Designing a minibinder against CzrA

The target is the bacterial HTH-type transcriptional repressor CzrA: MTQGPERHAIPSDDALALVADRFRALADPLRLRLLRELMDGERSVQELVSRTGILQPSVSKHLAVLRAEGIVLRRPRGASVFYSIADPSVLELCEIVCRGLERRLSGHLEALSRPATRRSARR

The starting binder is: NLRELFDEFEAKANEWFEARKRIKEGDLSEEEKEALLKELNEAFPNSSQMLQLQIEDIMLESDDEEDKEIGREFDRLFDRIMDAY

Modelled complex:
């Protein structure tokens, strides 16, 4: 068995379908907002509702989609239900994509802002 | 079982639909209708959340064809609920 040019085997066509399902779970702005709120740790459904403004039934349904793909875990705790990130590699992927977009947008803002001060407020 | 959980959830949703209809058809100002609908729309999710979670857990884990059919019924009802909001 020869060692390939990469450390990982190229996925089969069947494995690509599974990979696509995981990306499909991430391809929704509301689910990305929920994941963003979970970056700093575990949160209850009610906290996610309060922080995102997404209606509670929709929060629960989106979290179920993420849970089905192993992206989040659900943990009952008394009368509340908590969610947390199960697969930290998903956060890394999302962060890479977000940073790339931010660099592109910052370049556009910087080009428009000359010769203004270089301080941009971040909130 | 899933049929029993769904029937209970559907009953709660139907009560919510009817309560919304009574408010909208009532002889109230638009501001009074808006306030009552806001309260109702907050109460329904709180009372039905655990049923929703139980239904979704079973739907995601079951390969049973009857459960898949109930899952499609649930998805259709959920769409109606979200459209009403």
């Amino acid at each position: 068995m020869t060692q390939g040019p990469e450390r990982h085997a190229i996925p089969s066509d069947d494995a690509l379908a599974l990979v696509a399902d995981r990306f499909r779970a991430l391809a929704d702005p509301l689910r990305l907002r929920l994941l963003r709120e979970l970056m700093d740790g575990e949160r209850s459904v009610q906290e996610l509702v309060s922080r995102t403004g997404i209606l509670q039934p929709s929060v629960s349904k989106h979290l179920a989609v993420l849970r089905a793909e192993g992206i989040v875990l659900r943990r009952p705790r008394g009368a509340s239900v908590f969610y947390s990130i199960a697969d930290p590699s998903v956060l890394e992927l999302c962060e890479i994509v977000c940073r790339g977009l931010e660099r592109r947008l910052s370049g556009h803002l910087e080009a428009l802002s000359r010769p203004a001060t270089r301080r941009s407020a971040r909130r | 079982n899933l049929r029993e959980l769904f029937d209970e959830f559907e009953a709660k949703a139907n009560e919510w639909f009817e309560a919304r209809k009574r408010i909208k058809e009532g002889d109230l100002s638009e501001e009074e209708k808006e306030a009552l609908l806001k309260e109702l729309n907050e109460a329904f999710p709180n009372s039905s959340q655990m049923l929703q979670l139980q239904i979704e857990d079973i739907m995601l884990e079951s390969d049973d064809e009857e459960d898949k059919e109930i899952g499609r019924e649930f998805d259709r009802l959920f769409d109606r609920i979200m459209d009403a909001y």

All structures and binding outcomes here come from computer prediction, not from measurement.

1. What happens when Q becomes V at position 52, in the binder's second helix? The modelled interface deteriorates sharply. Q52 makes a hydrogen bond to the backbone of the target's P57, which valine's side chain cannot do, and the variant has no reliable placement on the target. The lost bond may contribute, but so may valine's branched shape, which suits helices less well. The starting sequence remains the working design.

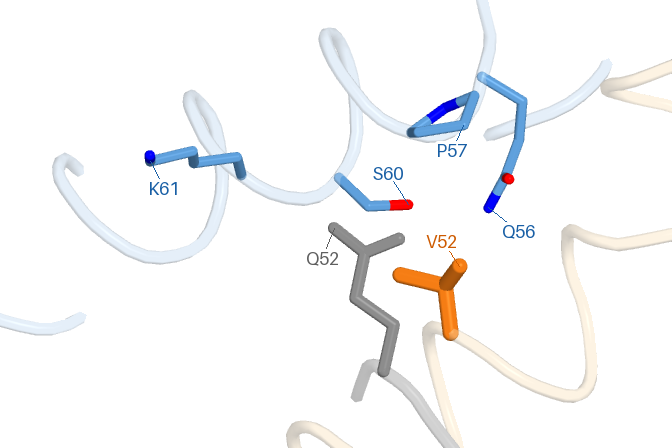
Q to V at binder position 52 near target Q56, P57, S60 and K61, with the old side chain gray, the new one orange and the target's residues blue. These views use one predicted model apiece and draw its polar contacts as dashes; the text follows the consensus of the predictions, so the two can differ.

2. How does M to A at position 82, in the third helix, fare? It underperforms in silico. M82 rests against the target's L55, whereas with alanine the binding arrangement becomes uncertain. A lone methyl group is probably too small to provide the nonpolar contact needed here.

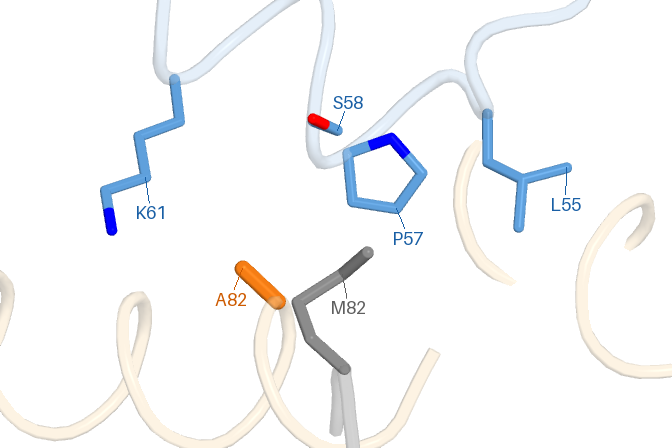
M to A at binder position 82, shown with target L55, P57, S58 and K61.

3. What about F to W at position 78, in the same helix? Predicted binding is about the same, and the swap is not kept. Both rings lie against the target's P57 and K61. Elsewhere, the binder's L53 and E56 engage target R74, and its D79 pairs with target K61. However, binder P45 leaves target P57, and binder Q49 and Q52 lose their hydrogen bonds. The gains and losses may simply cancel.

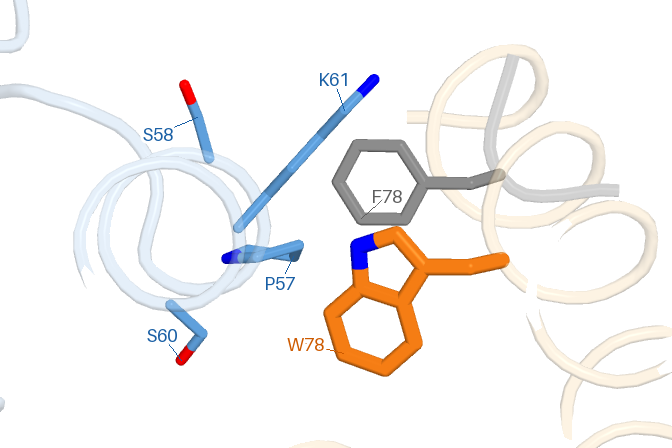
F to W at binder position 78, shown with target P57, S58, S60 and K61.

4. Where does P to L at position 45, in the second helix, lead? This design is predicted to bind worse. P45 sits against the target's Q56 and P57, and its backbone forms a hydrogen bond with that Q56. Leucine is also nonpolar, yet it yields no dependable model of the complex, so greasiness alone seems insufficient here.

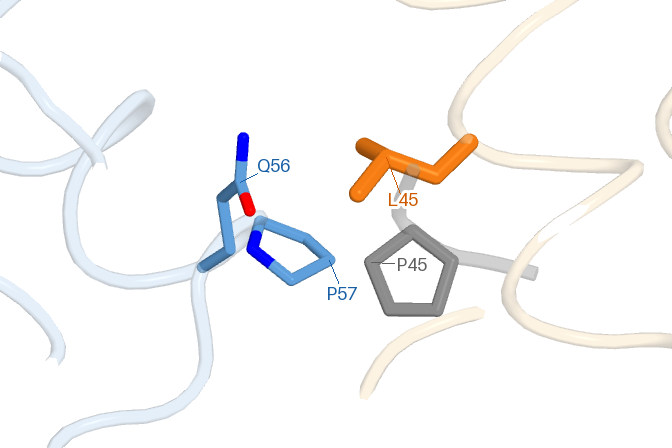
P to L at binder position 45, shown with target Q56 and P57.

5. What does Q to T at position 49, one turn along, do? The design underperforms in silico. Q49 reaches across to hydrogen-bond with the target's Q56; with threonine, the binder's placement is in doubt. Threonine can form hydrogen bonds too, but it may be too short to reach the target.

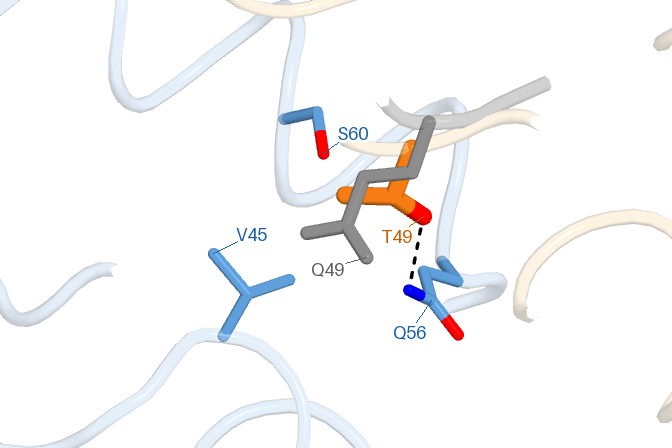
Q to T at binder position 49, shown with target V45, Q56 and S60.

6. And Y to W at position 85, the binder's C-terminal residue? The modelled interface deteriorates. Y85 lies outside the helix and leans on L55 in a target loop. Tryptophan offers a larger ring system without the hydroxyl, and may fit this spot poorly, though the prediction is too unsettled to show how.

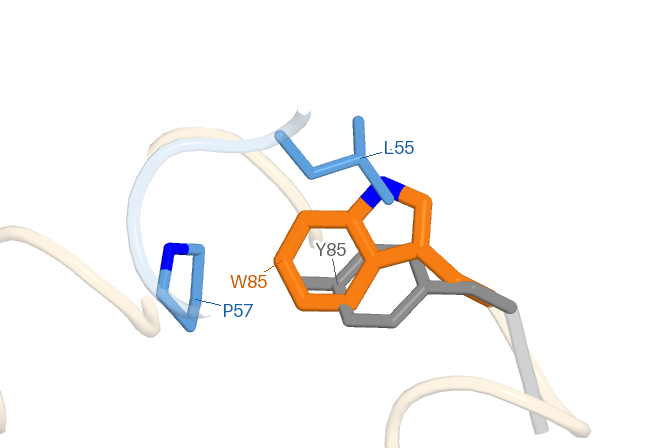
Y to W at binder position 85, shown with target L55 and P57.

7. How does the binder take E to Y at position 61, in the second helix? Predicted binding is worse. The binder's E61 only grazes the target's R67, and the tyrosine variant finds no convincing position on the target. So faint a contact explains little, although removing a negative charge near an arginine could weaken a longer-range attraction.

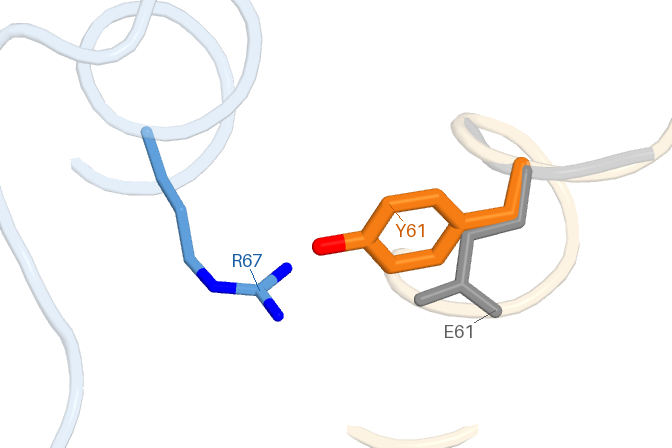
E to Y at binder position 61, with the variant laid onto the earlier design's pose near target R67.

8. What comes of L to Y at position 53, also in the second helix? It underperforms the working design in silico. L53 meets V81 on a target strand, a natural pairing of aliphatic side chains. With tyrosine the docking cannot be trusted, perhaps because a long, rigid ring suits this site less well than compact leucine.

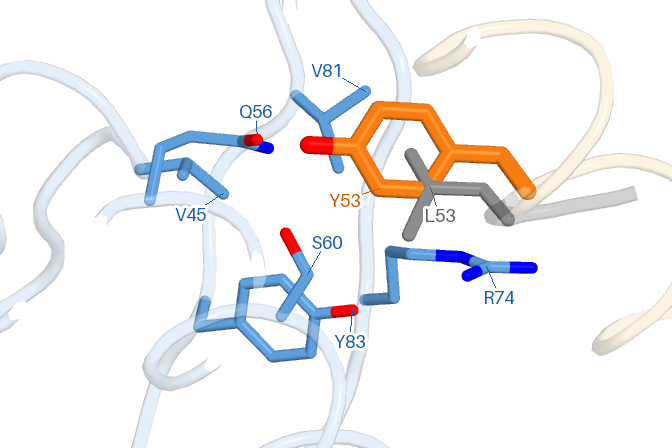
L to Y at binder position 53, shown with target V45, Q56, S60, R74, V81 and Y83.

9. What does P to Y at position 45 bring? This design outperforms the start in silico and becomes the working design. Proline touched the target's Q56 and P57, with a backbone hydrogen bond to Q56; tyrosine instead lies against target V45 and Q56, and the binder shifts. Its broad ring may cover this patch in a way that neither proline nor leucine can.

In the new position, binder Q49 trades its hydrogen bond to target Q56 for one to the backbone of target A79. Binder L53 gains contact with target R74, and binder E56 forms a salt bridge with that arginine. Binder L60 leaves target A64, and binder Q52 loses its bond to the target's P57 backbone, so that bond is evidently not required in every arrangement.

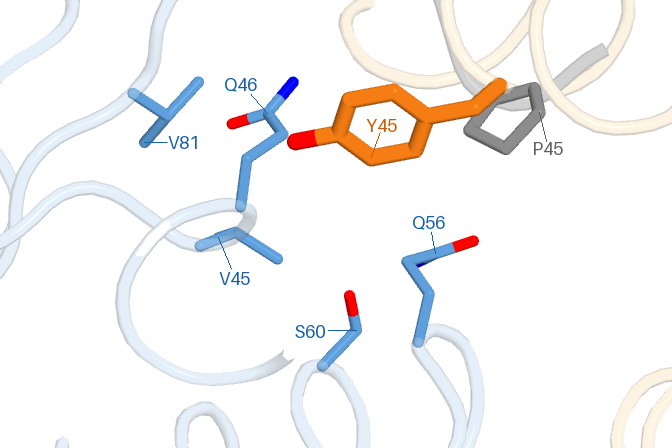
P to Y at binder position 45, with the old binder laid onto the new pose near target V45, Q46, Q56, S60 and V81.

10. What follows from E to K at position 56, in the second helix? Predicted binding is far worse. The binder's E56 pairs with the target's R74, and the lysine variant has no credible bound arrangement. Reversing the charge likely turns attraction into repulsion, on a target face that also carries the positive K61 and R67.

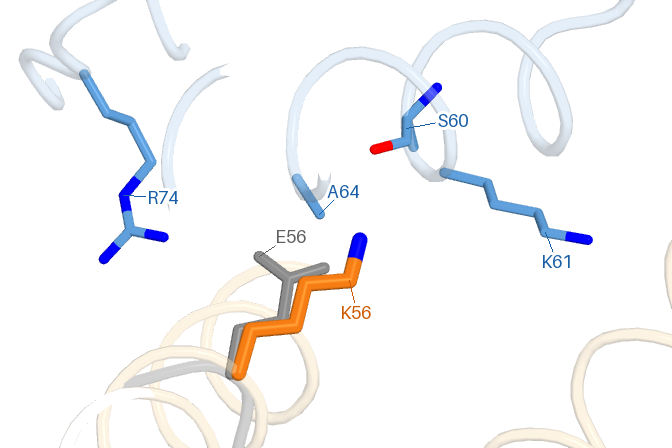
E to K at binder position 56, with the variant laid onto the earlier design's pose near target S60, K61, A64 and R74.

11. How does Q to M at position 49 turn out? The modelled interface improves, and the swap joins Y45 in the working design. Glutamine's hydrogen bond to the backbone of target A79 gives way to methionine's nonpolar contact with target A79 and V81. Binder L53 also picks up target P76. Methionine keeps the reach that threonine lacks, and its flexible, hydrophobic chain appears to suit these small nonpolar neighbours.

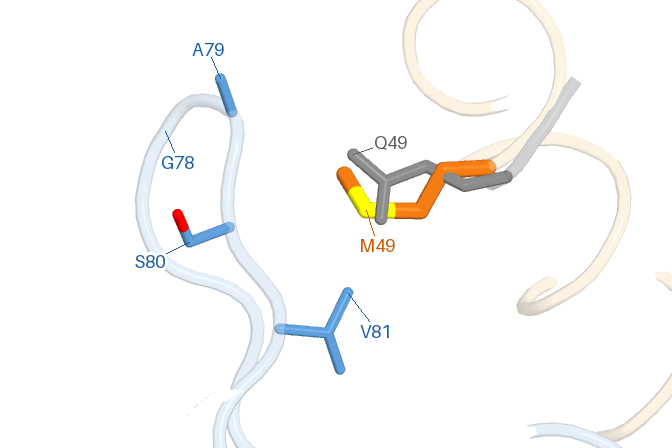
Q to M at binder position 49, shown with target G78, A79, S80 and V81.

12. With Y45 and M49 in place, what does L to Y at position 53 do? It is predicted to bind worse, so leucine stays. Leucine touches the target's R74, P76 and V81, while tyrosine keeps R74 and V81 but misses P76. The larger side chain reaches no new partner, which suggests that shape matters more than size here.

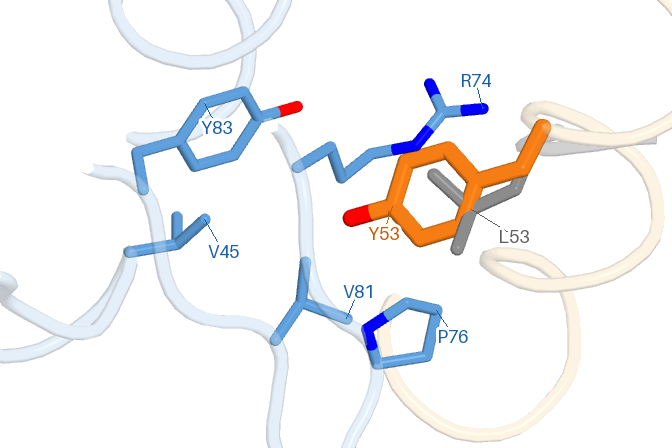
L to Y at binder position 53, shown with target V45, R74, P76, V81 and Y83.

13. What is the effect of M to I at position 82? It outperforms the working design in silico and is carried forward. By this stage M82 lies against the target's P57, S58 and K61; isoleucine keeps P57 and K61 but not S58. The contacts alone do not explain the gain. Isoleucine may supply the nonpolar bulk that alanine lacks, with less flexibility to lose on binding than methionine.

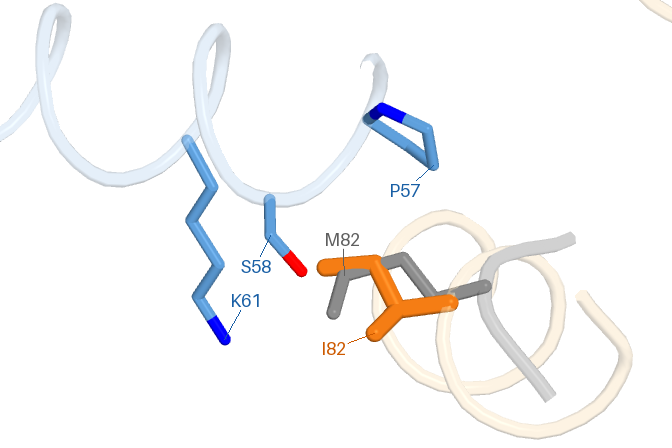
M to I at binder position 82, shown with target P57, S58 and K61.

14. And L to Y at position 53, now alongside I82? The modelled interface deteriorates once more. Here both residues touch the target's R74 and V81, and tyrosine's version even adds a backbone hydrogen bond with R74. The loss of P76 therefore cannot be the general explanation. A poorer fit of the ring is plausible in all three backgrounds, though the contacts do not show it.

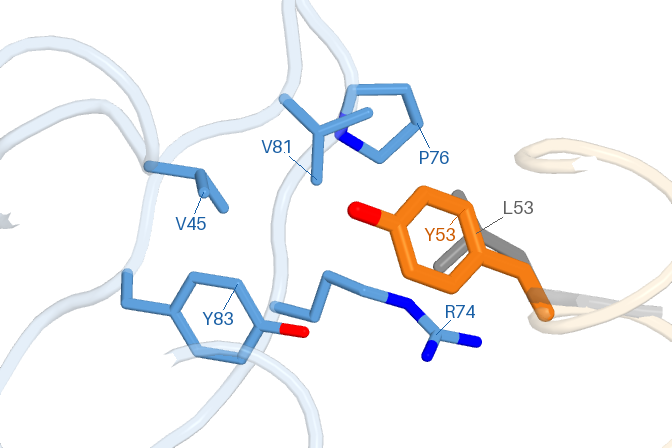
L to Y at binder position 53 in the I82 background, shown with target V45, R74, P76, V81 and Y83.

15. What happens with F to R at position 78? The design performs about equally in silico, and phenylalanine is retained. F78 rests on the target's P57 and K61, whereas arginine merely brushes target S60, K61 and A64. Together with the tryptophan result, this suggests a tolerant position whose ring is not essential.

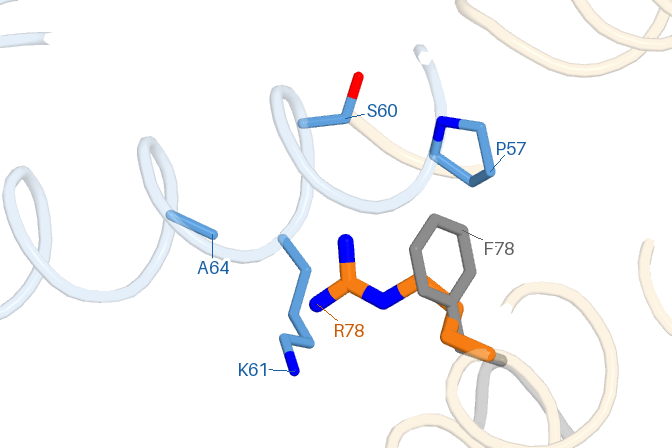
F to R at binder position 78, shown with target P57, S60, K61 and A64.

16. What about I to T at position 81, in the third helix? This design is predicted to bind far worse and is set aside. I81 has only a glancing contact with the target's P57, and threonine has no consistent contact at all. Binder L53 also loses target V81. The direct contact seems too slight to explain the drop; isoleucine may instead support the binder's own helix packing, which a smaller, polar residue could disturb.

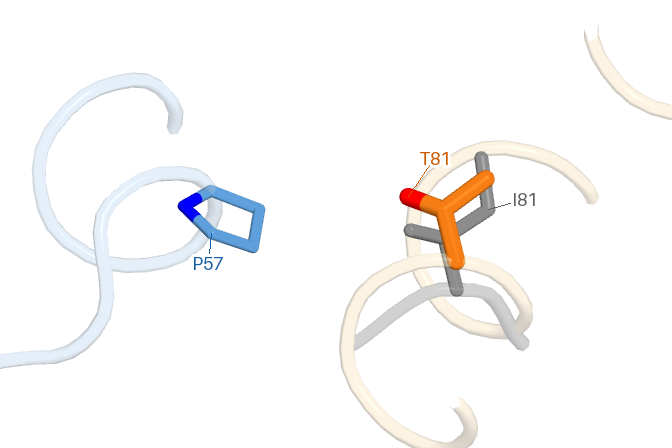
I to T at binder position 81, shown with target P57.

The best design overall combines P to Y at position 45, Q to M at position 49 and M to I at position 82. It is predicted to bind far better than the start, with a confidently modelled interface. Its sequence is: NLRELFDEFEAKANEWFEARKRIKEGDLSEEEKEALLKELNEAFYNSSMMLQLQIEDIMLESDDEEDKEIGREFDRLFDRIIDAY

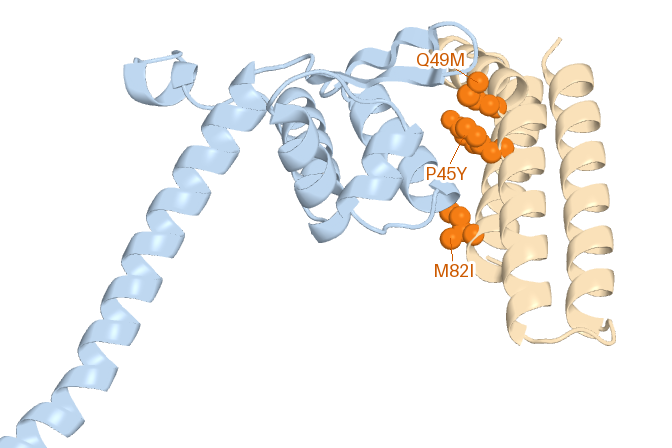
The whole final complex, with the target pale blue, the binder pale orange and the side chains that differ from the start as orange spheres.

What, then, does CzrA want from a binder? Along the second helix, the predictions favor an aromatic Y45 against target V45 and Q56, a long nonpolar M49 on target V81, and a compact L53 against target R74 and V81. They also favor acidic partners for the target's basic residues: binder E56 pairs with R74, D57 with R67 and R74, and D79 with K61. Binder L60 adds contact with target A68. Positions 57, 60 and 79 are never swapped, so their roles rest on modelled contacts alone.

Toward the binder's C terminus, the predictions favor a branched, hydrophobic I82 against target P57 and K61, Y85 against target L55 and P57, and isoleucine at 81 despite its slight contact. F78 shares the P57 and K61 patch but tolerates change.

Above all, they argue against a positive charge at binder position 56, threonine at 81 and, at least in the starting design, valine at 52. They also disfavor short side chains at 49 and 82, leucine at 45, tyrosine at 53 or 61, and tryptophan at 85.